Side-chain substitutions in a minibinder against a thioredoxin-dependent peroxiredoxin

The target was a thioredoxin-dependent peroxiredoxin from Actinomycetes.

Target sequence: MLEIGSSAPDITLEDTEGKTVRLSGYQGQGPVLIYFMRSATCPVCNRHVQDLVRSELDGVRVLIAVPADRQEAARWKAKRRVPFTVLVGRPHDEVGLARKVFGSMQQSGSILIDAQGIVRHAHGATMPTAGYDKKGITAAVQALRTGV

Starting minibinder: SEEEKKLFLEDAGMQFAEIYELFLELLSENKKEEAEELLYDDIPDFIKELDKEIVKIFGEEDQKEMLKKFKKIYLKFMKLLR

In silico complex, binder last:
């Protein structure tokens, strides 16, 4: 996993519409949270995505990373009515989330990058229920709002 | 390979156990609508993907037996909701 306090790597990714997304492009625009799903069909991960939708994290841009091709991810985004930008391919590799023998054994997790491109939260887990560190995310967001 | 088959079964079992824990948590928090979405939307999609992987890893001969096991687990979830 990425180290808290380090600069986030300047990763170039693709969204479900084929648009290029560079993480450095968000610098100066506020914090960015990326939730990395184990898979588009993971029931636990899908509930976590819906919890993120309901959480309405003010001032935080939420991105969802799905280890799927563009067409599969686009269908998933539409079916689940996900309002966030969805990153496709394998962005998990760029942040050190391991892939095992099959796609279904992919680690899930999250990272929070502040407006200066610094990692403020990083979490990864093999078990899907452990891959959504809501308390850690909430604490990191609050720290950004109060501690600058 | 036999190692791939073992890893697939262990991973599938872990995922069902975690789904079960989430289902019970949703019920305990009186979030029945979310529990129903998990049961009727998320789990069926998950089983469909497992079925595709079963054919790839185990072949068509084992598919029926494996799917039957997953469907038994799903029926247990349905009984808990009712």
């Amino acid at each position: 996993m990425l180290e808290i306090g380090s600069s986030a790597p300047d990763i170039t990714l693709e969204d479900t519409e084929g648009k290029t997304v560079r993480l450095s492009g968000y610098q100066g625009q506020g914090p960015v949270l990326i939730y990395f799903m184990r898979s588009a069909t993971c029931p636990v991960c899908n509930r976590h995505v819906q919890d993120l939708v309901r959480s309405e994290l003010d001032g935080v841009r939420v991105l969802i990373a799905v280890p799927a091709d563009r067409q599969e991810a686009a269908r998933w985004k539409a079916k689940r009515r996900v309002p966030f930008t969805v990153l496709v391919g394998r962005p998990h590799d760029e942040v050190g989330l391991a892939r095992k023998v099959f796609g279904s054994m992919q680690q899930s997790g999250s990272i929070l990058i502040d407006a200066q491109g610094i990692v403020r939260h990083a979490h990864g887990a093999t078990m899907p229920t452990a891959g959504y560190d809501k308390k850690g995310i909430t604490a990191a967001v609050q720290a950004l709002r109060t501690g600058v | 390979s036999e190692e791939e088959k073992k890893l697939f079964l262990e991973d599938a079992g872990m995922q069902f156990a975690e789904i079960y824990e989430l289902f019970l948590e949703l019920l305990s928090e009186n979030k029945k609508e979310e529990a129903e979405e998990l049961l009727y939307d998320d789990i069926p999609d998950f089983i469909k993907e497992l079925d595709k992987e079963i054919v790839k890893i185990f072949g068509e001969e084992d598919q029926k037996e494996m799917l039957k096991k997953f469907k038994k687990i799903y029926l247990k979830f349905m009984k808990l909701l009712r």

All structures and effects on binding described here came from computation, and none from experiment.

The first step, Met14Leu/Gln15Glu/Phe46Ser, ranked lower than the starting design, which remained the baseline. In the binder's first helix, Met14 had packed against target Met127 and Gln15 against target Arg38, while Phe46 in the second helix had touched target Pro43. The variant could not be placed reliably, perhaps because it had less nonpolar surface to offer.

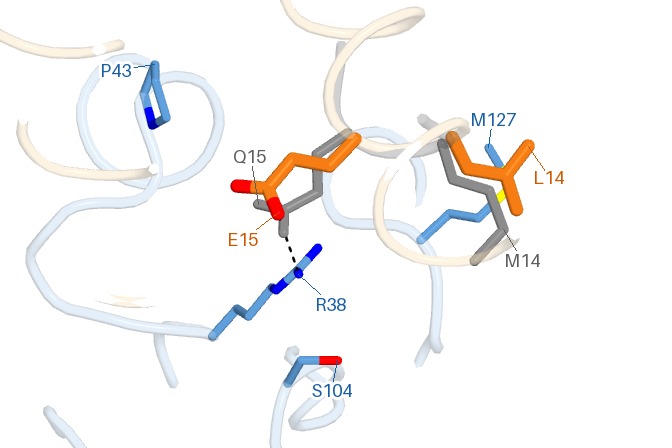
Gln15Glu and Met14Leu with target Arg38, Pro43, Ser104 and Met127; old side chains are gray, new ones orange and target residues blue. Only one of the repeated predictions is pictured each time, with dashes for its possible hydrogen bonds; a bond that most other predictions lack is treated as absent in the text.

Leu9Glu/Glu37Gln outperformed the start in silico and became the baseline. Position 9 made no steady contact before or after. In the second helix, Gln37 gave up the glutamate's salt bridge to target Arg47 and only grazed target Arg80, so the contacts did not explain the gain.

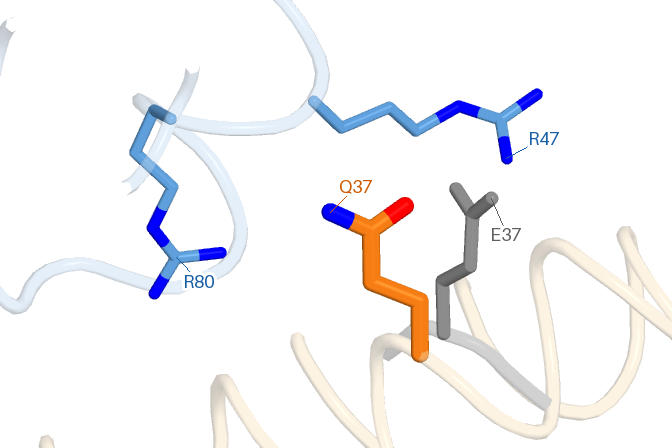
Glu37Gln with target Arg47 and Arg80.

Phe23Leu/Asp41Glu/Leu81Tyr ranked higher again and was carried forward. Positions 23 and 81 had no lasting target contact in either form. Glu41 newly brushed target Lys79, suggesting that a longer acid might better reach this basic patch, although its contribution was not isolated.

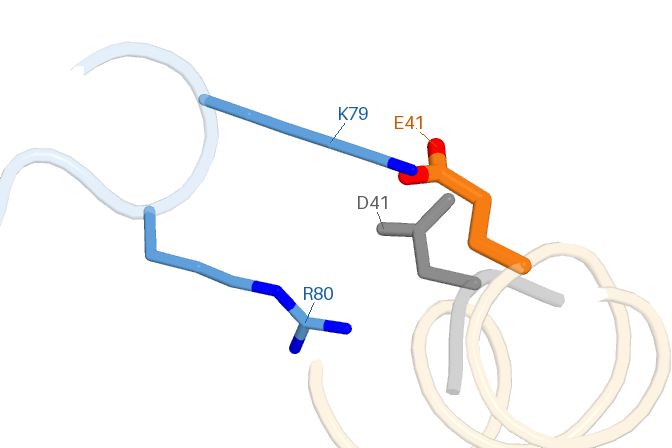
Asp41Glu with target Lys79 and Arg80.

With Glu4Gln/Leu26Thr, the design ranked far lower and no dependable pose emerged. Near opposite ends of the first helix, Glu4 had rested on target Phe102 and Leu26 had skimmed target Arg47. These modest contacts hardly accounted for the drop; threonine's weaker helix propensity may have contributed.

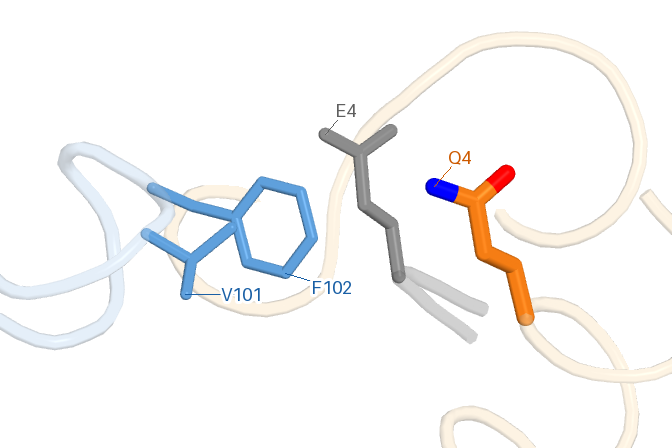
Glu4Gln, laid onto the earlier pose, with target Val101 and Phe102.

Asp11Phe/Met14Tyr/Leu26Asp underperformed severely in silico. Binder Asp11 had formed a salt bridge with target Arg38 and packed on target Met105, which phenylalanine could not fully reproduce without a charge. A rigid ring also replaced Met14 beside target Met127, and an acid replaced Leu26 near target Arg47. The pose was too uncertain to separate these effects.

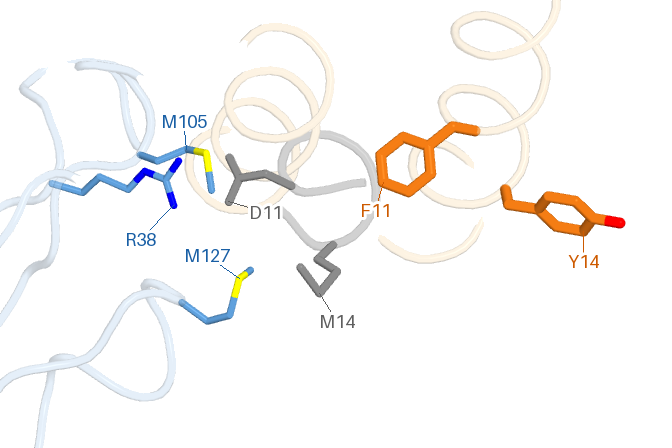
Met14Tyr and Asp11Phe, laid onto the earlier pose, with target Arg38, Met105 and Met127.

Phe46Ile/Glu49Ile also ranked far below the baseline, leaving no trustworthy complex. Glu49 had packed on target Thr41 and lain near the like-charged target Glu72. Any relief of that repulsion may have been outweighed by losing the flat Phe46 ring against target Pro43.

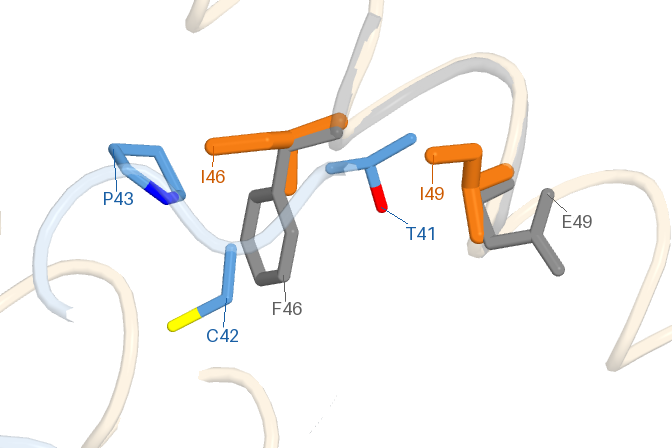
Glu49Ile and Phe46Ile, laid onto the earlier pose, with target Thr41, Cys42 and Pro43.

A much lower rank followed Met14Trp/Glu18Leu/Glu53Asn. Binder Glu18 had packed on target Met127 and Thr129 and hydrogen-bonded to Thr129, including its backbone, which a leucine side chain cannot do. Glu53 had hydrogen-bonded to target Ser104, and tryptophan added bulk at position 14. Any of these could explain why the variant lacked a convincing pose.

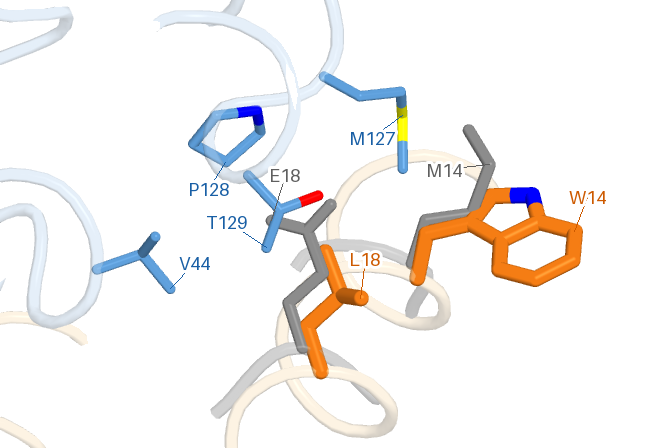
Glu18Leu and Met14Trp with target Val44, Met127, Pro128 and Thr129.

Ile19Tyr/Gln37Trp/Asp42Gln fell far down the ranking, its placement unresolved. Ile19 and Asp42 had both packed on target Pro43, and Asp42 had paired with target Arg80, which Gln37 touched lightly. Neutralizing the acid while adding large rings plausibly cost both charge pairing and fit.

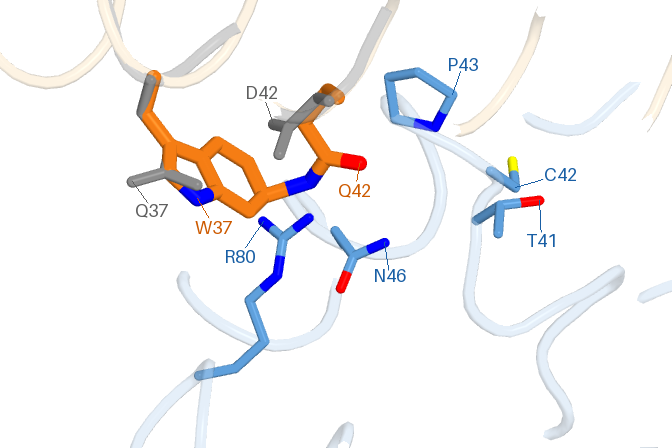
Asp42Gln and Gln37Trp, laid onto the earlier pose, with target Thr41, Cys42, Pro43, Asn46 and Arg80.

Glu34Asp ranked higher and became the baseline. The shorter acid in the second helix kept its salt bridges to target Arg47 and Arg54, while binder Leu38 lost contact with target Pro43 and binder Glu53 lost its hydrogen bond to target Ser104. The gain belonged to this lone substitution, but the contacts left it unexplained; aspartate may hold the same charge with less flexibility.

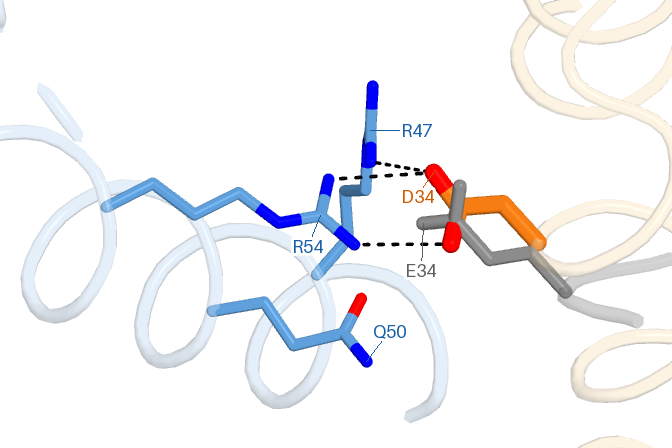
Glu34Asp with target Arg47, Gln50 and Arg54.

Leu7Ala/Ile19Thr/Glu21Lys outperformed that baseline in silico and replaced it. Ala7 and Lys21 packed on target Phe102 and Thr129, respectively, where their predecessors had no steady contact, and Thr19 stayed on target Pro43. Binder Met14 and Glu18 also reached target Pro128, and Gln37 met target Arg47. Smaller side chains at 7 and 19 may have let the first helix settle closer.

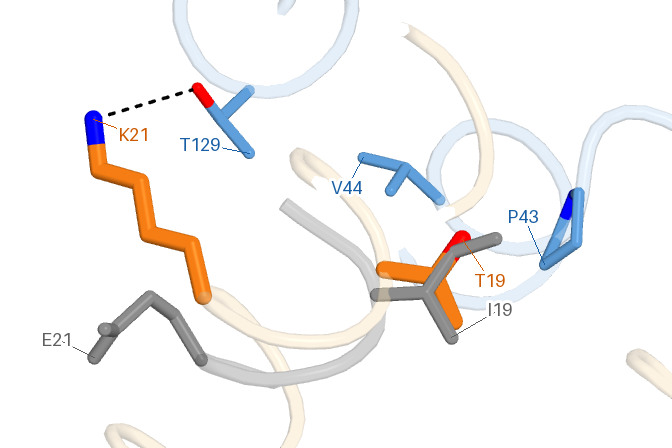
Ile19Thr and Glu21Lys with target Pro43, Val44 and Thr129.

Asp11Asn/Phe46His/Met66Ala underperformed in silico. Asn11 reduced the salt bridge with target Arg38 to a hydrogen bond and packed on target Met105 instead of Ser104. His46 still touched target Pro43, but with a more polar ring. Either change could have weakened predicted binding, as could a cavity at position 66, away from the target in the third helix.

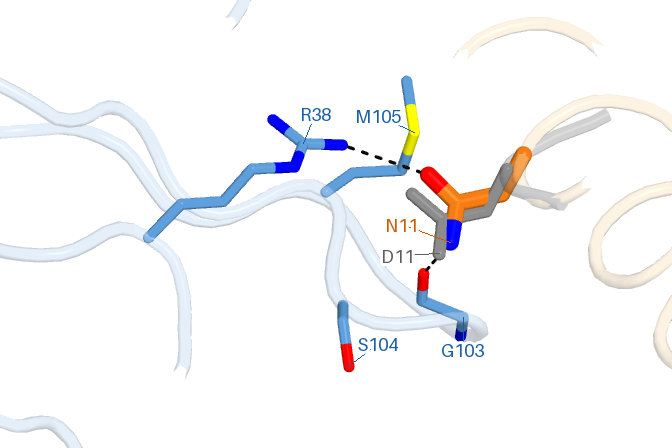
Asp11Asn with target Arg38, Gly103, Ser104 and Met105.

Glu4Met/Ala7Val/Leu22Gln ranked far lower. Met4 and binder Phe58 packed on target Phe102, which Val7 no longer touched, and Gln22 put a polar group in leucine's place against target Val44 and Arg47. Although binder Leu26 gained contact with that arginine, Glu18 lost its packing on target Met127 and Pro128 and its hydrogen bond to the Thr129 backbone. The first helix had probably shifted.

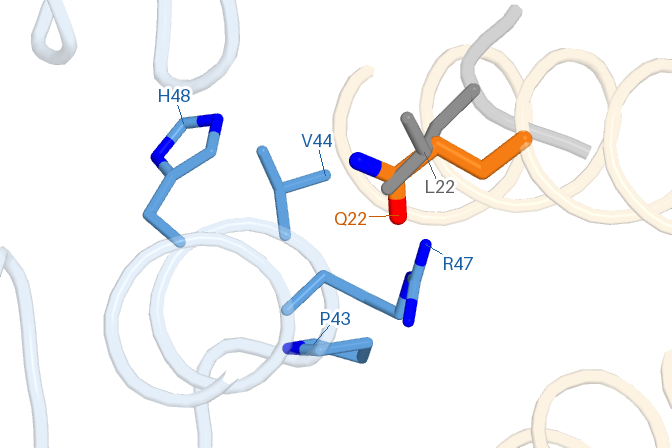
Leu22Gln with target Pro43, Val44, Arg47 and His48.

Glu49Arg/Asp62Lys/Gln63Arg ranked higher and was adopted as the baseline. Arg49 preserved the packing on target Thr41, and binder Met14 gained contact with target Met105; positions 62 and 63 in the third helix stayed off the interface. A long, positive side chain may have suited the earlier proximity to target Glu72, though no salt bridge appeared.

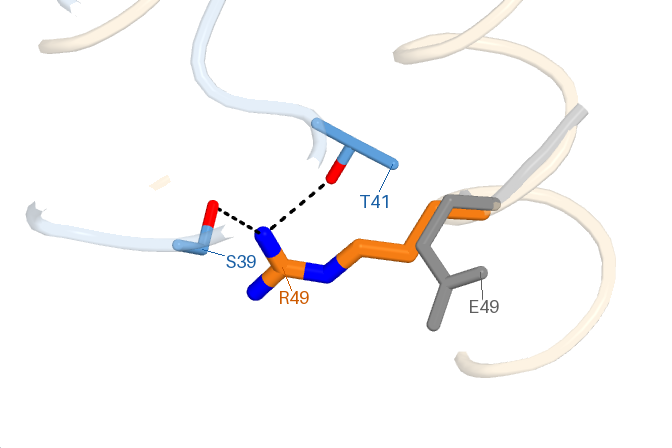
Glu49Arg with target Ser39 and Thr41.

Thr19Ser/Glu41Thr ranked about level with the baseline and was not retained. Ser19 only grazed target Pro43 and Val44, and Thr41 of the binder lost the glutamate's salt bridge to target Arg80. Binder Ile43 newly packed on target Pro43, possibly compensating. That salt bridge thus appeared dispensable in this setting.

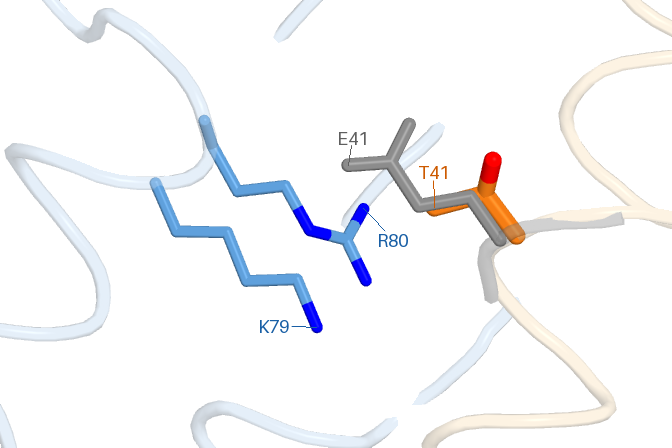
Glu41Thr with target Lys79 and Arg80.

Ala7Thr/Asp42Tyr/Asp45Gln underperformed heavily in silico and gave no credible pose. Ala7 had only brushed target Gly103 and Ser104, whereas Asp42 had paired with target Arg47 and Arg80, and Asp45 with target Lys79 and Arg80. Removing both acids from this basic surface was the likeliest cause.

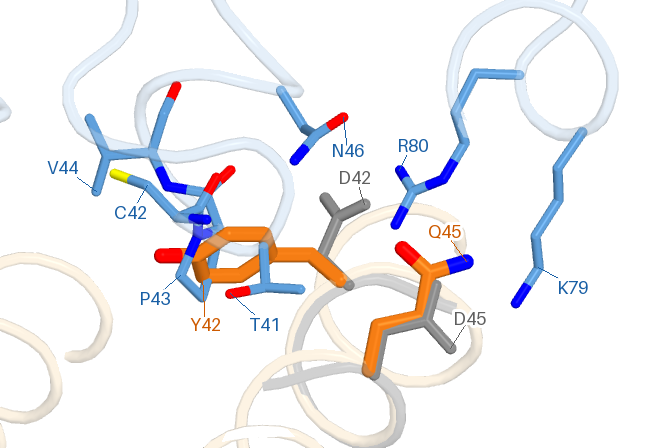
Asp42Tyr and Asp45Gln, laid onto the earlier pose, with target Thr41, Cys42, Pro43, Val44, Asn46, Lys79 and Arg80.

Asp11Tyr/Met14Val/Gln37Trp ranked below the baseline. Tyr11 forfeited the salt bridge to target Arg38 for glancing contacts, and Val14 kept target Met127 and Pro128 but no longer reached Met105. Trp37 packed on target Arg47 and Arg80 without glutamine's hydrogen bond to Arg47, while binder Glu41 disengaged from Arg80. The added aromatic surface apparently did not repay these losses.

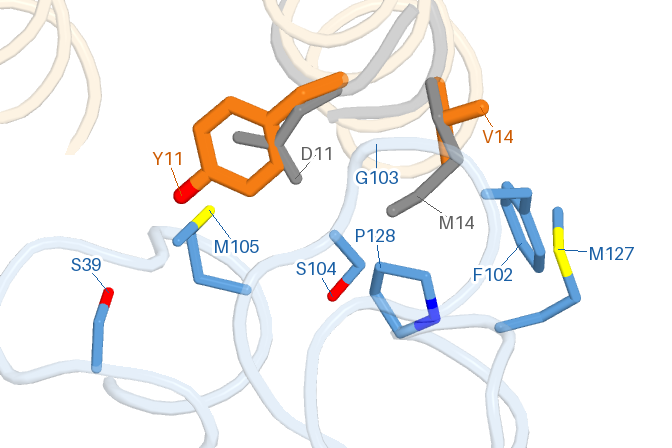
Met14Val and Asp11Tyr with target Ser39, Phe102, Gly103, Ser104, Met105, Met127 and Pro128.

Met14Ser/Glu41Gln/Phe46Asn ranked far lower. Ser14 retained target Met127 but lost Met105 and Pro128, Gln41 touched target Arg80 without a salt bridge, and Asn46 presented a small amide to target Pro43. Binder Ala7 gained contact with target Val101. Since an uncharged position 41 had been tolerated before, the loss of nonpolar bulk at 14 and 46 probably mattered more.

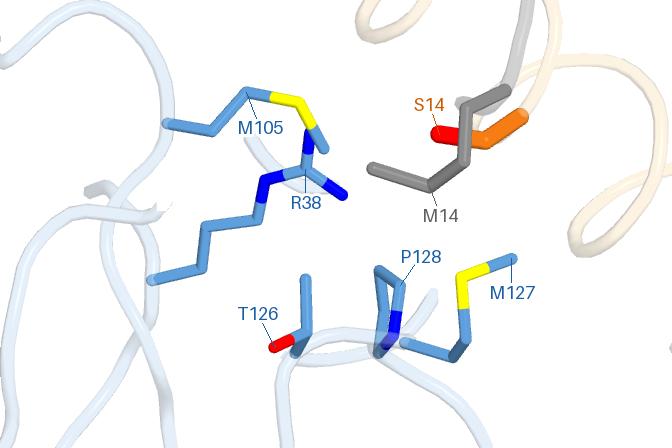
Met14Ser with target Arg38, Met105, Thr126, Met127 and Pro128.

The best design was therefore the one completed by Glu49Arg/Asp62Lys/Gln63Arg, which also carried Leu9Glu/Glu37Gln, Phe23Leu/Asp41Glu/Leu81Tyr, Glu34Asp and Leu7Ala/Ile19Thr/Glu21Lys. It ranked far above the start, with a confidently predicted interface.

Final minibinder: SEEEKKAFEEDAGMQFAETYKLLLELLSENKKEDAEQLLYEDIPDFIKRLDKEIVKIFGEEKRKEMLKKFKKIYLKFMKLYR

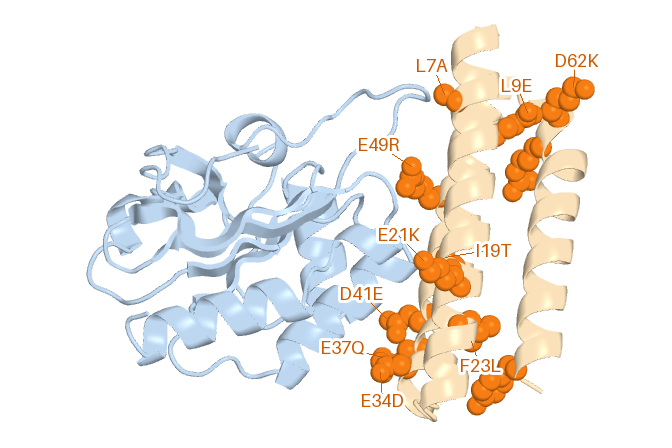
The final complex, with the target pale blue, the binder pale orange and side chains that differ from the start as orange spheres.

Overall, the predictions favored acids facing the target's basic residues: binder Asp11 for Arg38, Asp34 for Arg47 and Arg54, Asp42 for Arg47 and Arg80, and Asp45 for Lys79 and Arg80. They also favored flexible Met14 across target Met105, Met127 and Pro128, Glu18 hydrogen-bonded to target Thr129, Leu22 against target Val44 and Arg47, and aromatic Phe46 on target Pro43. Small residues at binder positions 7 and 19, glutamine at 37 and arginine at 49 accompanied gains.

The predictions disfavored designs that neutralized Asp11, Glu18, Asp42 or Asp45, replaced Met14 or Phe46, made positions 22 or 26 polar, or put large rings at 19 or 37. Because these substitutions all came in combinations, each individual preference remained an inference.